User: The target is a KHA domain-containing protein from asterids, possibly just one domain of it: MMAEKAYKRKCTVYPFHPWDRKDNTKHGVVLWVPHSIEALVESAVEHLKVSMDSFLFLTEDAAKILDVNMICDNQKLYLITESQ
The starting binder is this nanobody: QVQLVESGGGLVQTGGSLRLSCAASGRTDSLYKVGWFRQAPGKEREFVSSISWRVGNTFYANSVKGRFTISRDNAKNTVYLQMNSLKAEDTAVYYCAAATKIVSSSEFEEKADYWGQGTQVTVSS

Predicted starting complex, target first:
Amino acid sequence: MMAEKAYKRKCTVYPFHPWDRKDNTKHGVVLWVPHSIEALVESAVEHLKVSMDSFLFLTEDAAKILDVNMICDNQKLYLITESQ
Amino acid sequence: QVQLVESGGGLVQTGGSLRLSCAASGRTDSLYKVGWFRQAPGKEREFVSSISWRVGNTFYANSVKGRFTISRDNAKNTVYLQMNSLKAEDTAVYYCAAATKIVSSSEFEEKADYWGQGTQVTVSS
Repeated sequence: MMAEKAYKRKCTVYPFHPWDRKDNTKHGVVLWVPHSIEALVESAVEHLKVSMDSFLFLTEDAAKILDVNMICDNQKLYLITESQ
Repeated sequence: QVQLVESGGGLVQTGGSLRLSCAASGRTDSLYKVGWFRQAPGKEREFVSSISWRVGNTFYANSVKGRFTISRDNAKNTVYLQMNSLKAEDTAVYYCAAATKIVSSSEFEEKADYWGQGTQVTVSS
């Protein structure tokens, strides 16, 4: 019998590209997944204490996450600045 | 370019309230964060509160949390700082600031692109 409550989702956000092995000394932050991708980036930059001109969230496979509804509980996300 | 104009400062007794306004004009669609800093005589300028321009997330310095509320009127491109339960230590010039970058509160002062002229708040006992 399953008894787990899943009212909220958490993700872990890292401030580097998922394939950048040399940047593994930076720690990620665990965040509640909010209702929009814009709210997620703001929470992420606040807790990571960074700034950026633009943003993109990637999965471990470097696939783009554009909608928070595609984020699974306990998912790792990689926040990068997209070049113009 | 963006221009910021503060208003609403004044003299108020301890325990009183004031509401500051920061009217933004110009290319306001370029903003990500707007907020308030304050500077008392002989002290360094310090962060008070900020609001994300598009999302509406709010952030507060520990010294004002629970007493101050930041909000935005989207139709007027104006940010408000409602200051309640004012103390003598809240006496300062309050500055509105805005950034075009997505910035943390800790980087906001350094990365802010636009600043208002300031409005004086004086809290007397």
Where do they meet?

Advisor: The site is a target helix carrying Glu38, Glu42 and Glu46, and the following loop through Phe55. The nanobody's CDR2 lies against the helix, while CDR3 reaches both helix and loop, pairing its backbone with those of target Val50 and Met52. Numbering is sequential along each chain. The structures and binding effects described here are computed, not measured.

User: Binder Lys101 forms a salt bridge with target Asp53. What does Lys101 to Leu do?

Advisor: Computed binding goes down sharply, and no reliable pose emerges. The charge pair may matter in this particular sequence context.

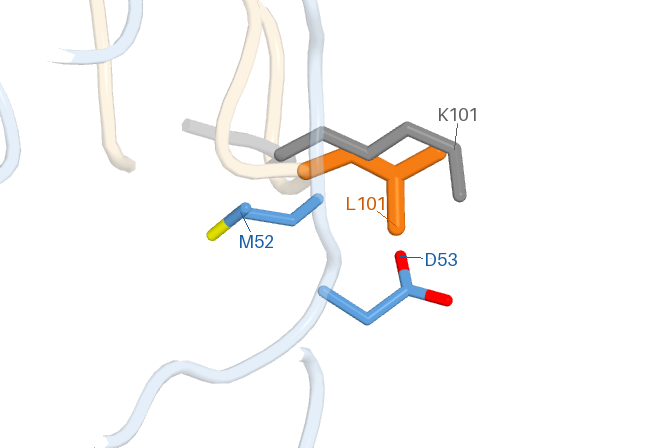
Lys101 to Leu is overlaid on the earlier pose near target Met52 and Asp53, with the old side chain gray, the new orange and target residues blue. Here and below, any dashes link polar atoms that lie close in one sampled model; the discussion ignores those that don't recur across predictions.

User: What about Val55 to Phe, Ile102 to Pro, Val103 to Gln and Ser105 to Ala? Val55 touches target Glu38 and Ala39; Ile102, target Val41, Val45, Met52 and Phe55; Val103, target Ser51; and Ser105, target Glu46.

Advisor: Together they bring a large predicted loss, with placement uncertain. Proline could disrupt the backbone pairing with target Met52, but its effect is not isolated.

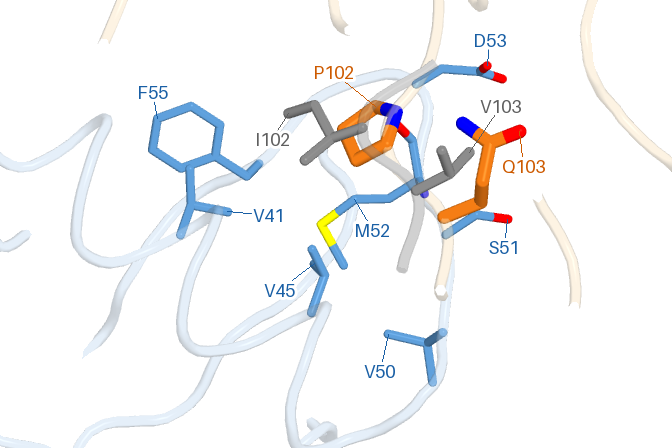
Ile102 to Pro and Val103 to Gln are overlaid on the earlier pose near target Val45, Ser51 and Met52.

User: Glu107 rests on target Val50 and hydrogen-bonds to target Ser51. How does Glu107 to Pro fare?

Advisor: It is expected to hurt badly, leaving no dependable pose. Proline probably restricts CDR3's shape.

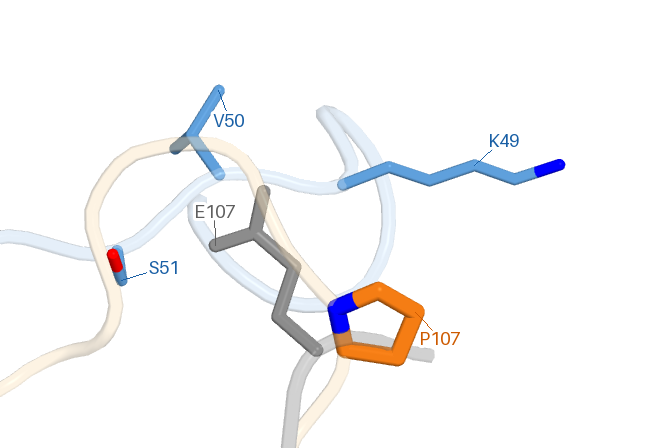
Glu107 to Pro is overlaid on the earlier pose beside target Val50 and Ser51.

User: In CDR2, Ser52 hydrogen-bonds to target Glu42. What about Ser52 to Arg?

Advisor: It comes out far behind in the prediction, without a settled pose. Despite its complementary charge, arginine may be too large here.

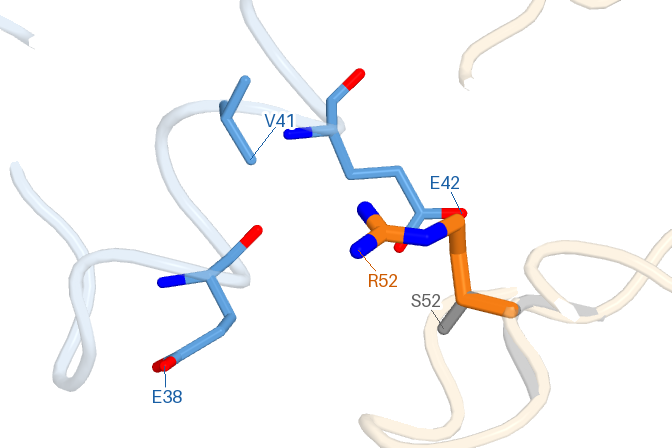
Ser52 to Arg is overlaid on the earlier pose near target Glu38 and Glu42.

User: And Ser52 to His, at that same contact?

Advisor: This is predicted to be very damaging, and the contacts are unresolved. A ring may also crowd the helix.

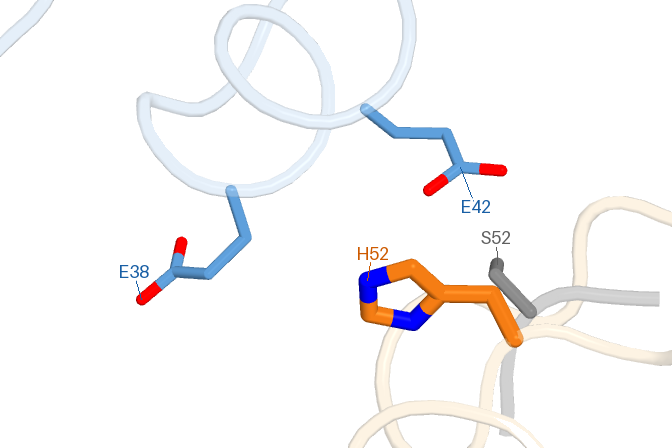
Ser52 to His appears beside target Glu38 and Glu42.

User: Asn57 in CDR2 only grazes target Ala39 and Glu42. What does Asn57 to Tyr do?

Advisor: It is expected to help, and joins the parent sequence. Tyr57 lies against target Glu42 and Ser43, and binder Ser104 gains contact with target Val45. The ring likely covers helix surface that asparagine hardly reaches.

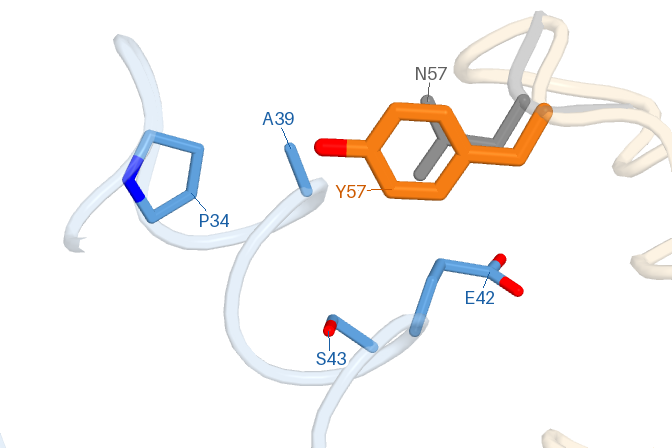
Asn57 to Tyr appears with target Ala39, Glu42 and Ser43.

User: With Tyr57 present, what if Ser52 to His again replaces the serine bonded to target Glu42?

Advisor: Computed binding goes down steeply, with no trustworthy pose. The tyrosine apparently makes no room for histidine.

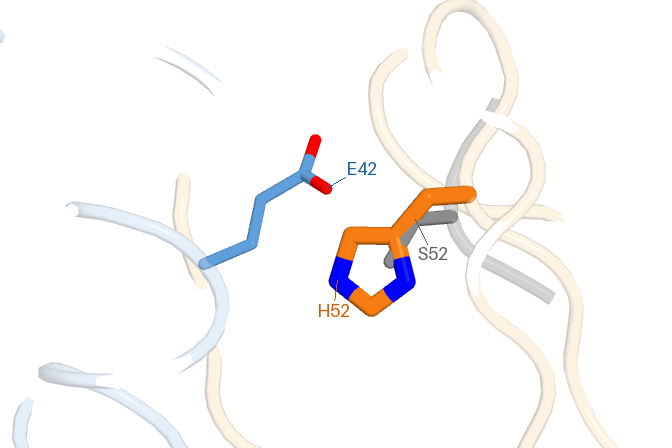
Ser52 to His is shown by target Glu42.

User: Consider Ser52 to Asn, Lys101 to Val, Ser106 to Ala and Lys111 to Ser. The first two positions bond to target Glu42 and Asp53; the others brush target Lys49 and Ser51.

Advisor: The predicted loss is large. Asn52 still hydrogen-bonds to target Glu42, but Val101 only skims target Met52 and Asp53. Ala106 stays marginal, and Ser111 has no lasting contact. The missing salt bridge may contribute.

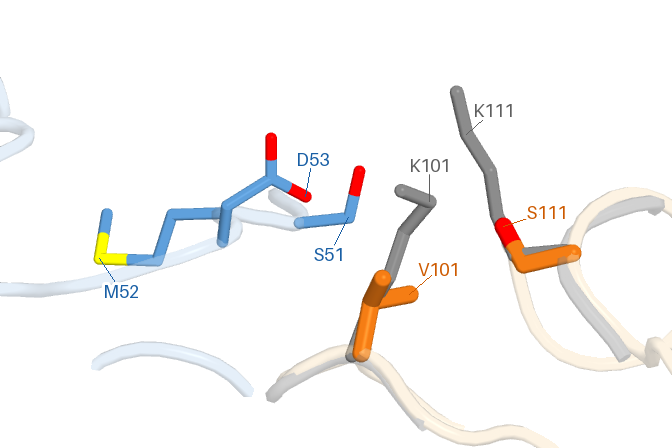
Lys101 to Val and Lys111 to Ser appear near target Ser51, Met52 and Asp53.

User: How about Ser52 to Gly with Val103 to Trp, changing the partners of target Glu42 and Ser51?

Advisor: The pair is expected to hurt greatly, and its placement is unclear. Either the lost hydroxyl or the bulky indole could be responsible.

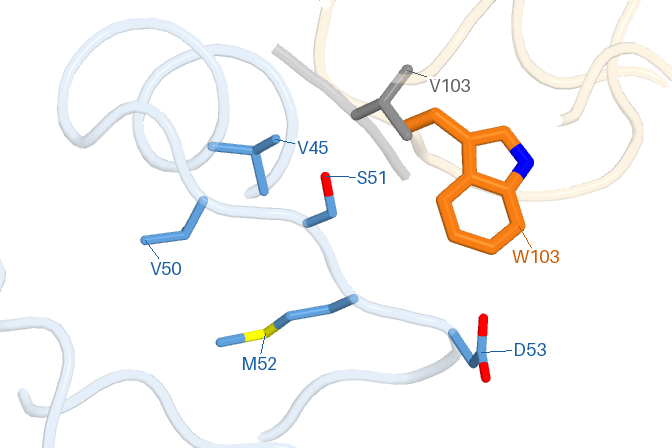
Val103 to Trp is shown near target Val50, Ser51 and Met52.

User: Take Tyr32 to Ile, Ser52 to Gln, Ser106 to Ile and Glu107 to Arg. Tyr32, in CDR1, grazes target Glu42, which Ser52 bonds to; Ser106 brushes target Lys49; Glu107 contacts target Val50 and Ser51.

Advisor: This variant falls far behind in the prediction. Without a reliable pose, contacts cannot explain why.

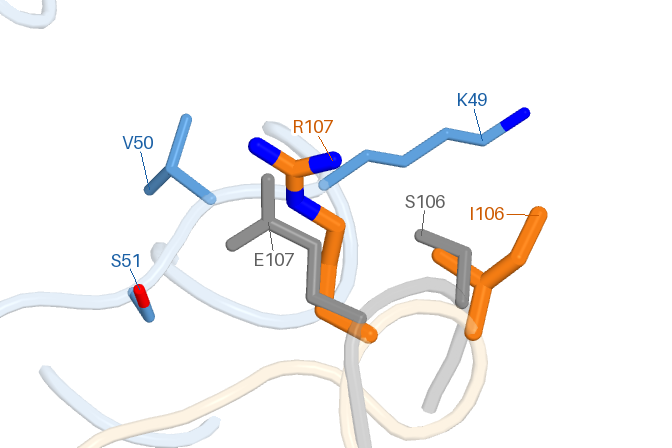
Glu107 to Arg and Ser106 to Ile appear beside target Lys49, Val50 and Ser51.

User: What of Val55 to Glu, Tyr57 to Ser, Ser105 to Pro and Glu107 to Tyr? The first three positions contact the target helix from Glu38 to Glu46, and the fourth its adjoining loop.

Advisor: They are predicted to be severely damaging, with no clear pose. Plausible causes include placing glutamate beside an acidic helix, removing the Tyr57 ring and constraining CDR3 with proline.

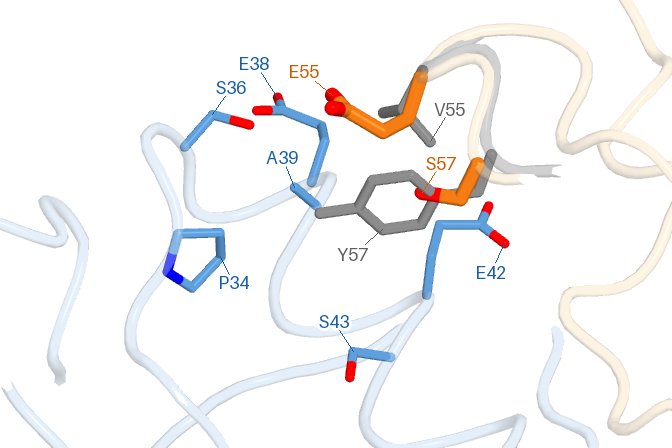
Val55 to Glu and Tyr57 to Ser appear with target Glu38, Ala39, Glu42 and Ser43.

User: And Tyr32 to Pro with Tyr57 to Gln? Tyr32 skims target Glu42, while Tyr57 covers target Glu42 and Ser43.

Advisor: Computed binding goes down. Both new residues make only glancing contact, and binder Ile102 loses target Val41. That fits a useful packing role for Tyr57, though proline may contribute.

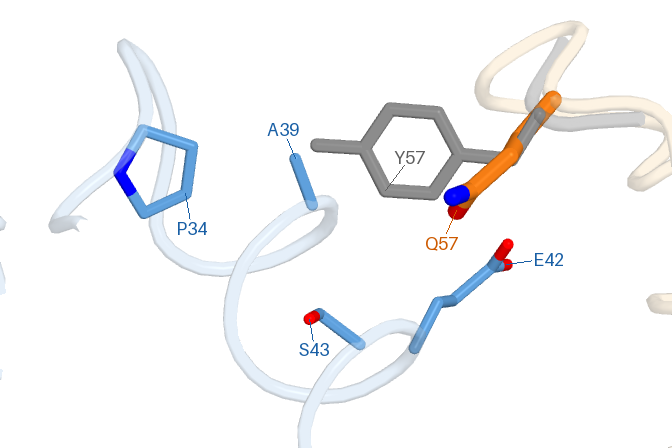
Tyr57 to Gln is shown near target Glu42 and Ser43.

User: What about Ser52 to Thr, Glu107 to Arg, Phe108 to Leu and Asp113 to Lys? The first two positions hydrogen-bond to target Glu42 and Ser51; the others lack stable target contacts.

Advisor: The result is a large predicted loss. Thr52 keeps its hydrogen bond, Arg107 retains only target Val50, and Leu108 and Lys113 remain unengaged. Binder Lys33 gains a salt bridge to target Glu46, so these mixed changes offer no clear explanation.

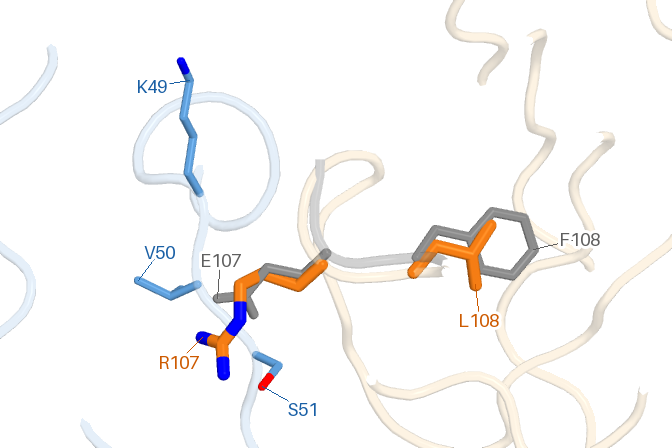
Glu107 to Arg and Phe108 to Leu appear with target Val50 and Ser51.

User: Binder Phe59 leans on target Glu46, and Ser105 hydrogen-bonds to it. What do Phe59 to Tyr and Ser105 to Thr do?

Advisor: They come out ahead in the prediction, and both enter the parent sequence. The contacts with target Glu46 persist, while binder Tyr59 and Tyr32 gain hydrogen bonds to target Glu42. The added hydroxyl plausibly suits this acidic surface, though neither mutation is tested alone.

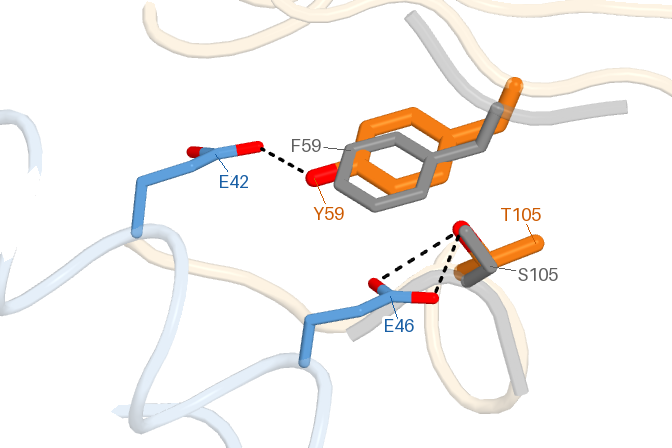
Phe59 to Tyr and Ser105 to Thr appear beside target Glu42 and Glu46.

User: Suppose Lys101 to Leu comes with Glu107 to Leu, replacing the salt bridge to target Asp53 and the hydrogen bonds to target Ser51?

Advisor: Computed binding goes up, and both are kept. Leu101 rests against target Asp53, and Leu107 against target Val50. Since Leu101 alone is a large predicted loss in the starting nanobody, its effect seems to depend on Leu107 or the intervening mutations. Removing opposite charges together preserves net charge, which might matter.

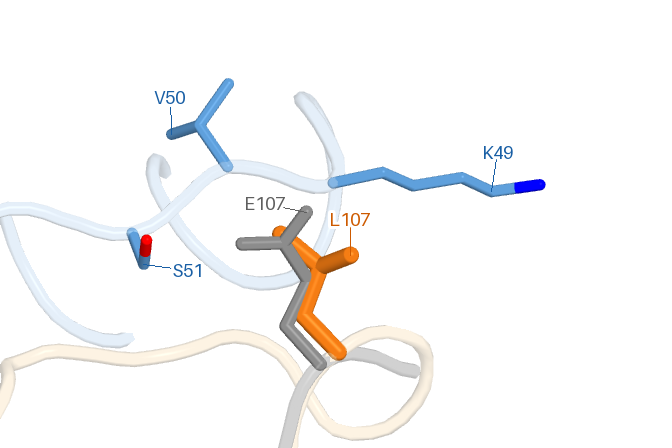
Glu107 to Leu is shown by target Lys49, Val50 and Ser51.

User: How about Tyr32 to Arg, Leu101 to Ile, Ile102 to Phe and Ser106 to Ala? Tyr32 bonds to target Glu42; Leu101 touches target Asp53; Ile102 contacts target Val45, Met52, Ser54 and Phe55; Ser106 grazes target Lys49.

Advisor: The set is predicted to be advantageous and becomes the parent sequence. Phe102 sits among target Val41, Glu42, Val45 and Phe55, keeping the backbone bond to target Met52. Ile101 still touches target Asp53, while Arg32 and Ala106 make little or no contact. Binder Arg54 gains a salt bridge to target Glu38, although Tyr59 loses its hydrogen bond. The phenyl ring may fill the hydrophobic patch better, but the gain belongs to the set.

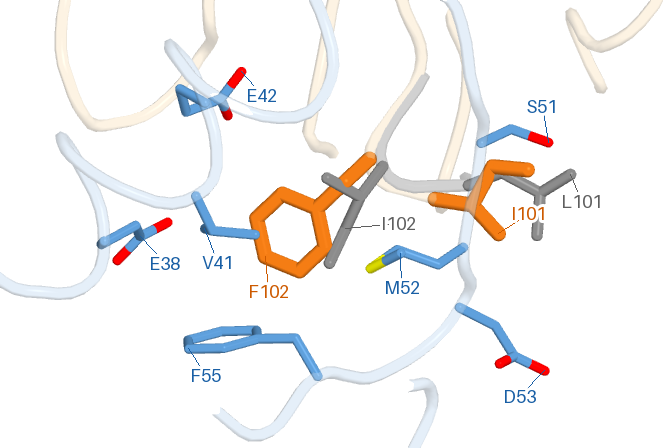
Ile102 to Phe and Leu101 to Ile appear with target Val41, Glu42, Asp53 and Phe55.

User: With Phe102 on that patch and Thr105 bonded to target Glu46, what do Phe102 to Ile and Thr105 to Gly do?

Advisor: They are expected to hurt substantially. Ile102 misses target Val41 and Glu42, Gly105 keeps only the backbone bond, and binder Tyr57 loses its packing on target Ala39 and Glu42. Reduced helix coverage and a more flexible CDR3 could both contribute.

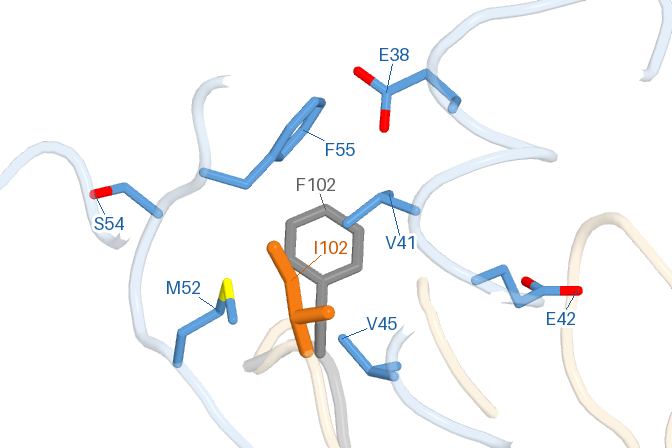
Phe102 to Ile is shown among target Val41, Val45, Met52 and Phe55.

User: And Phe102 to Leu alone, on the same patch?

Advisor: It is predicted to be tolerated, with essentially no change, so the parent sequence stays. Leu102 keeps phenylalanine's contacts and adds packing against target Met52, suggesting that aromaticity is unnecessary.

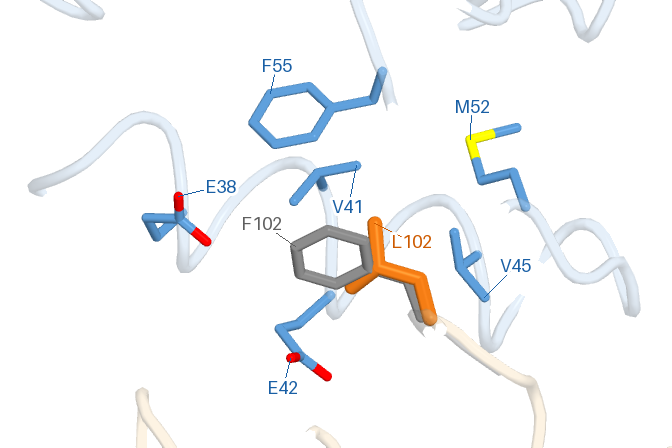
Phe102 to Leu is shown among target Val41, Glu42, Val45 and Phe55.

User: Which design is best overall?

Advisor: This one comes out far ahead of the start in the prediction, with a confidently modelled interface: QVQLVESGGGLVQTGGSLRLSCAASGRTDSLRKVGWFRQAPGKEREFVSSISWRVGYTYYANSVKGRFTISRDNAKNTVYLQMNSLKAEDTAVYYCAAATIFVSTALFEEKADYWGQGTQVTVSS
It carries Tyr32 to Arg, Asn57 to Tyr, Phe59 to Tyr, Lys101 to Ile, Ile102 to Phe, Ser105 to Thr, Ser106 to Ala and Glu107 to Leu.

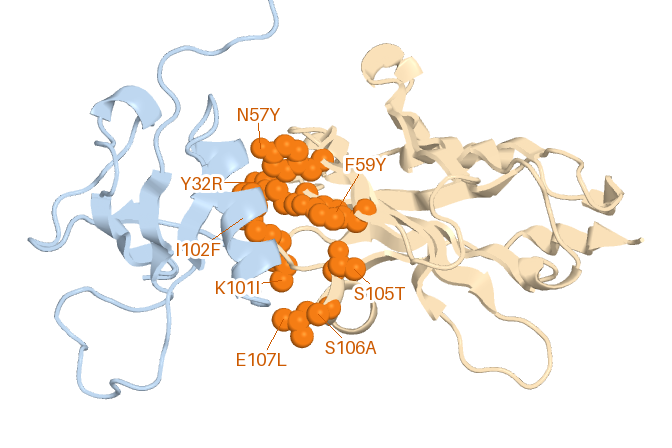
The final complex shows the target pale blue, the binder pale orange and side chains differing from the start as orange spheres.

User: What does this target want from a binder?

Advisor: The predictions favor a CDR3 whose positions 102 and 104 pair with the backbone of target Met52 and Val50. They favor Phe or Leu at 102 on the hydrophobic patch and a small hydroxyl residue at 105 for target Glu46. Aliphatic residues at 101 and 107 are favored when introduced together. Along the helix, the preferred CDR2 has a small Ser52, Tyr57 for packing, Val55 and Tyr59 covering either end, and Arg54 facing target Glu38.

They disfavor bulky residues at binder position 52 and proline at 107. Less certainly, because the evidence comes from combined mutations, they also disfavor proline at 102 or 105, glycine at 105 and an acidic side chain at 55.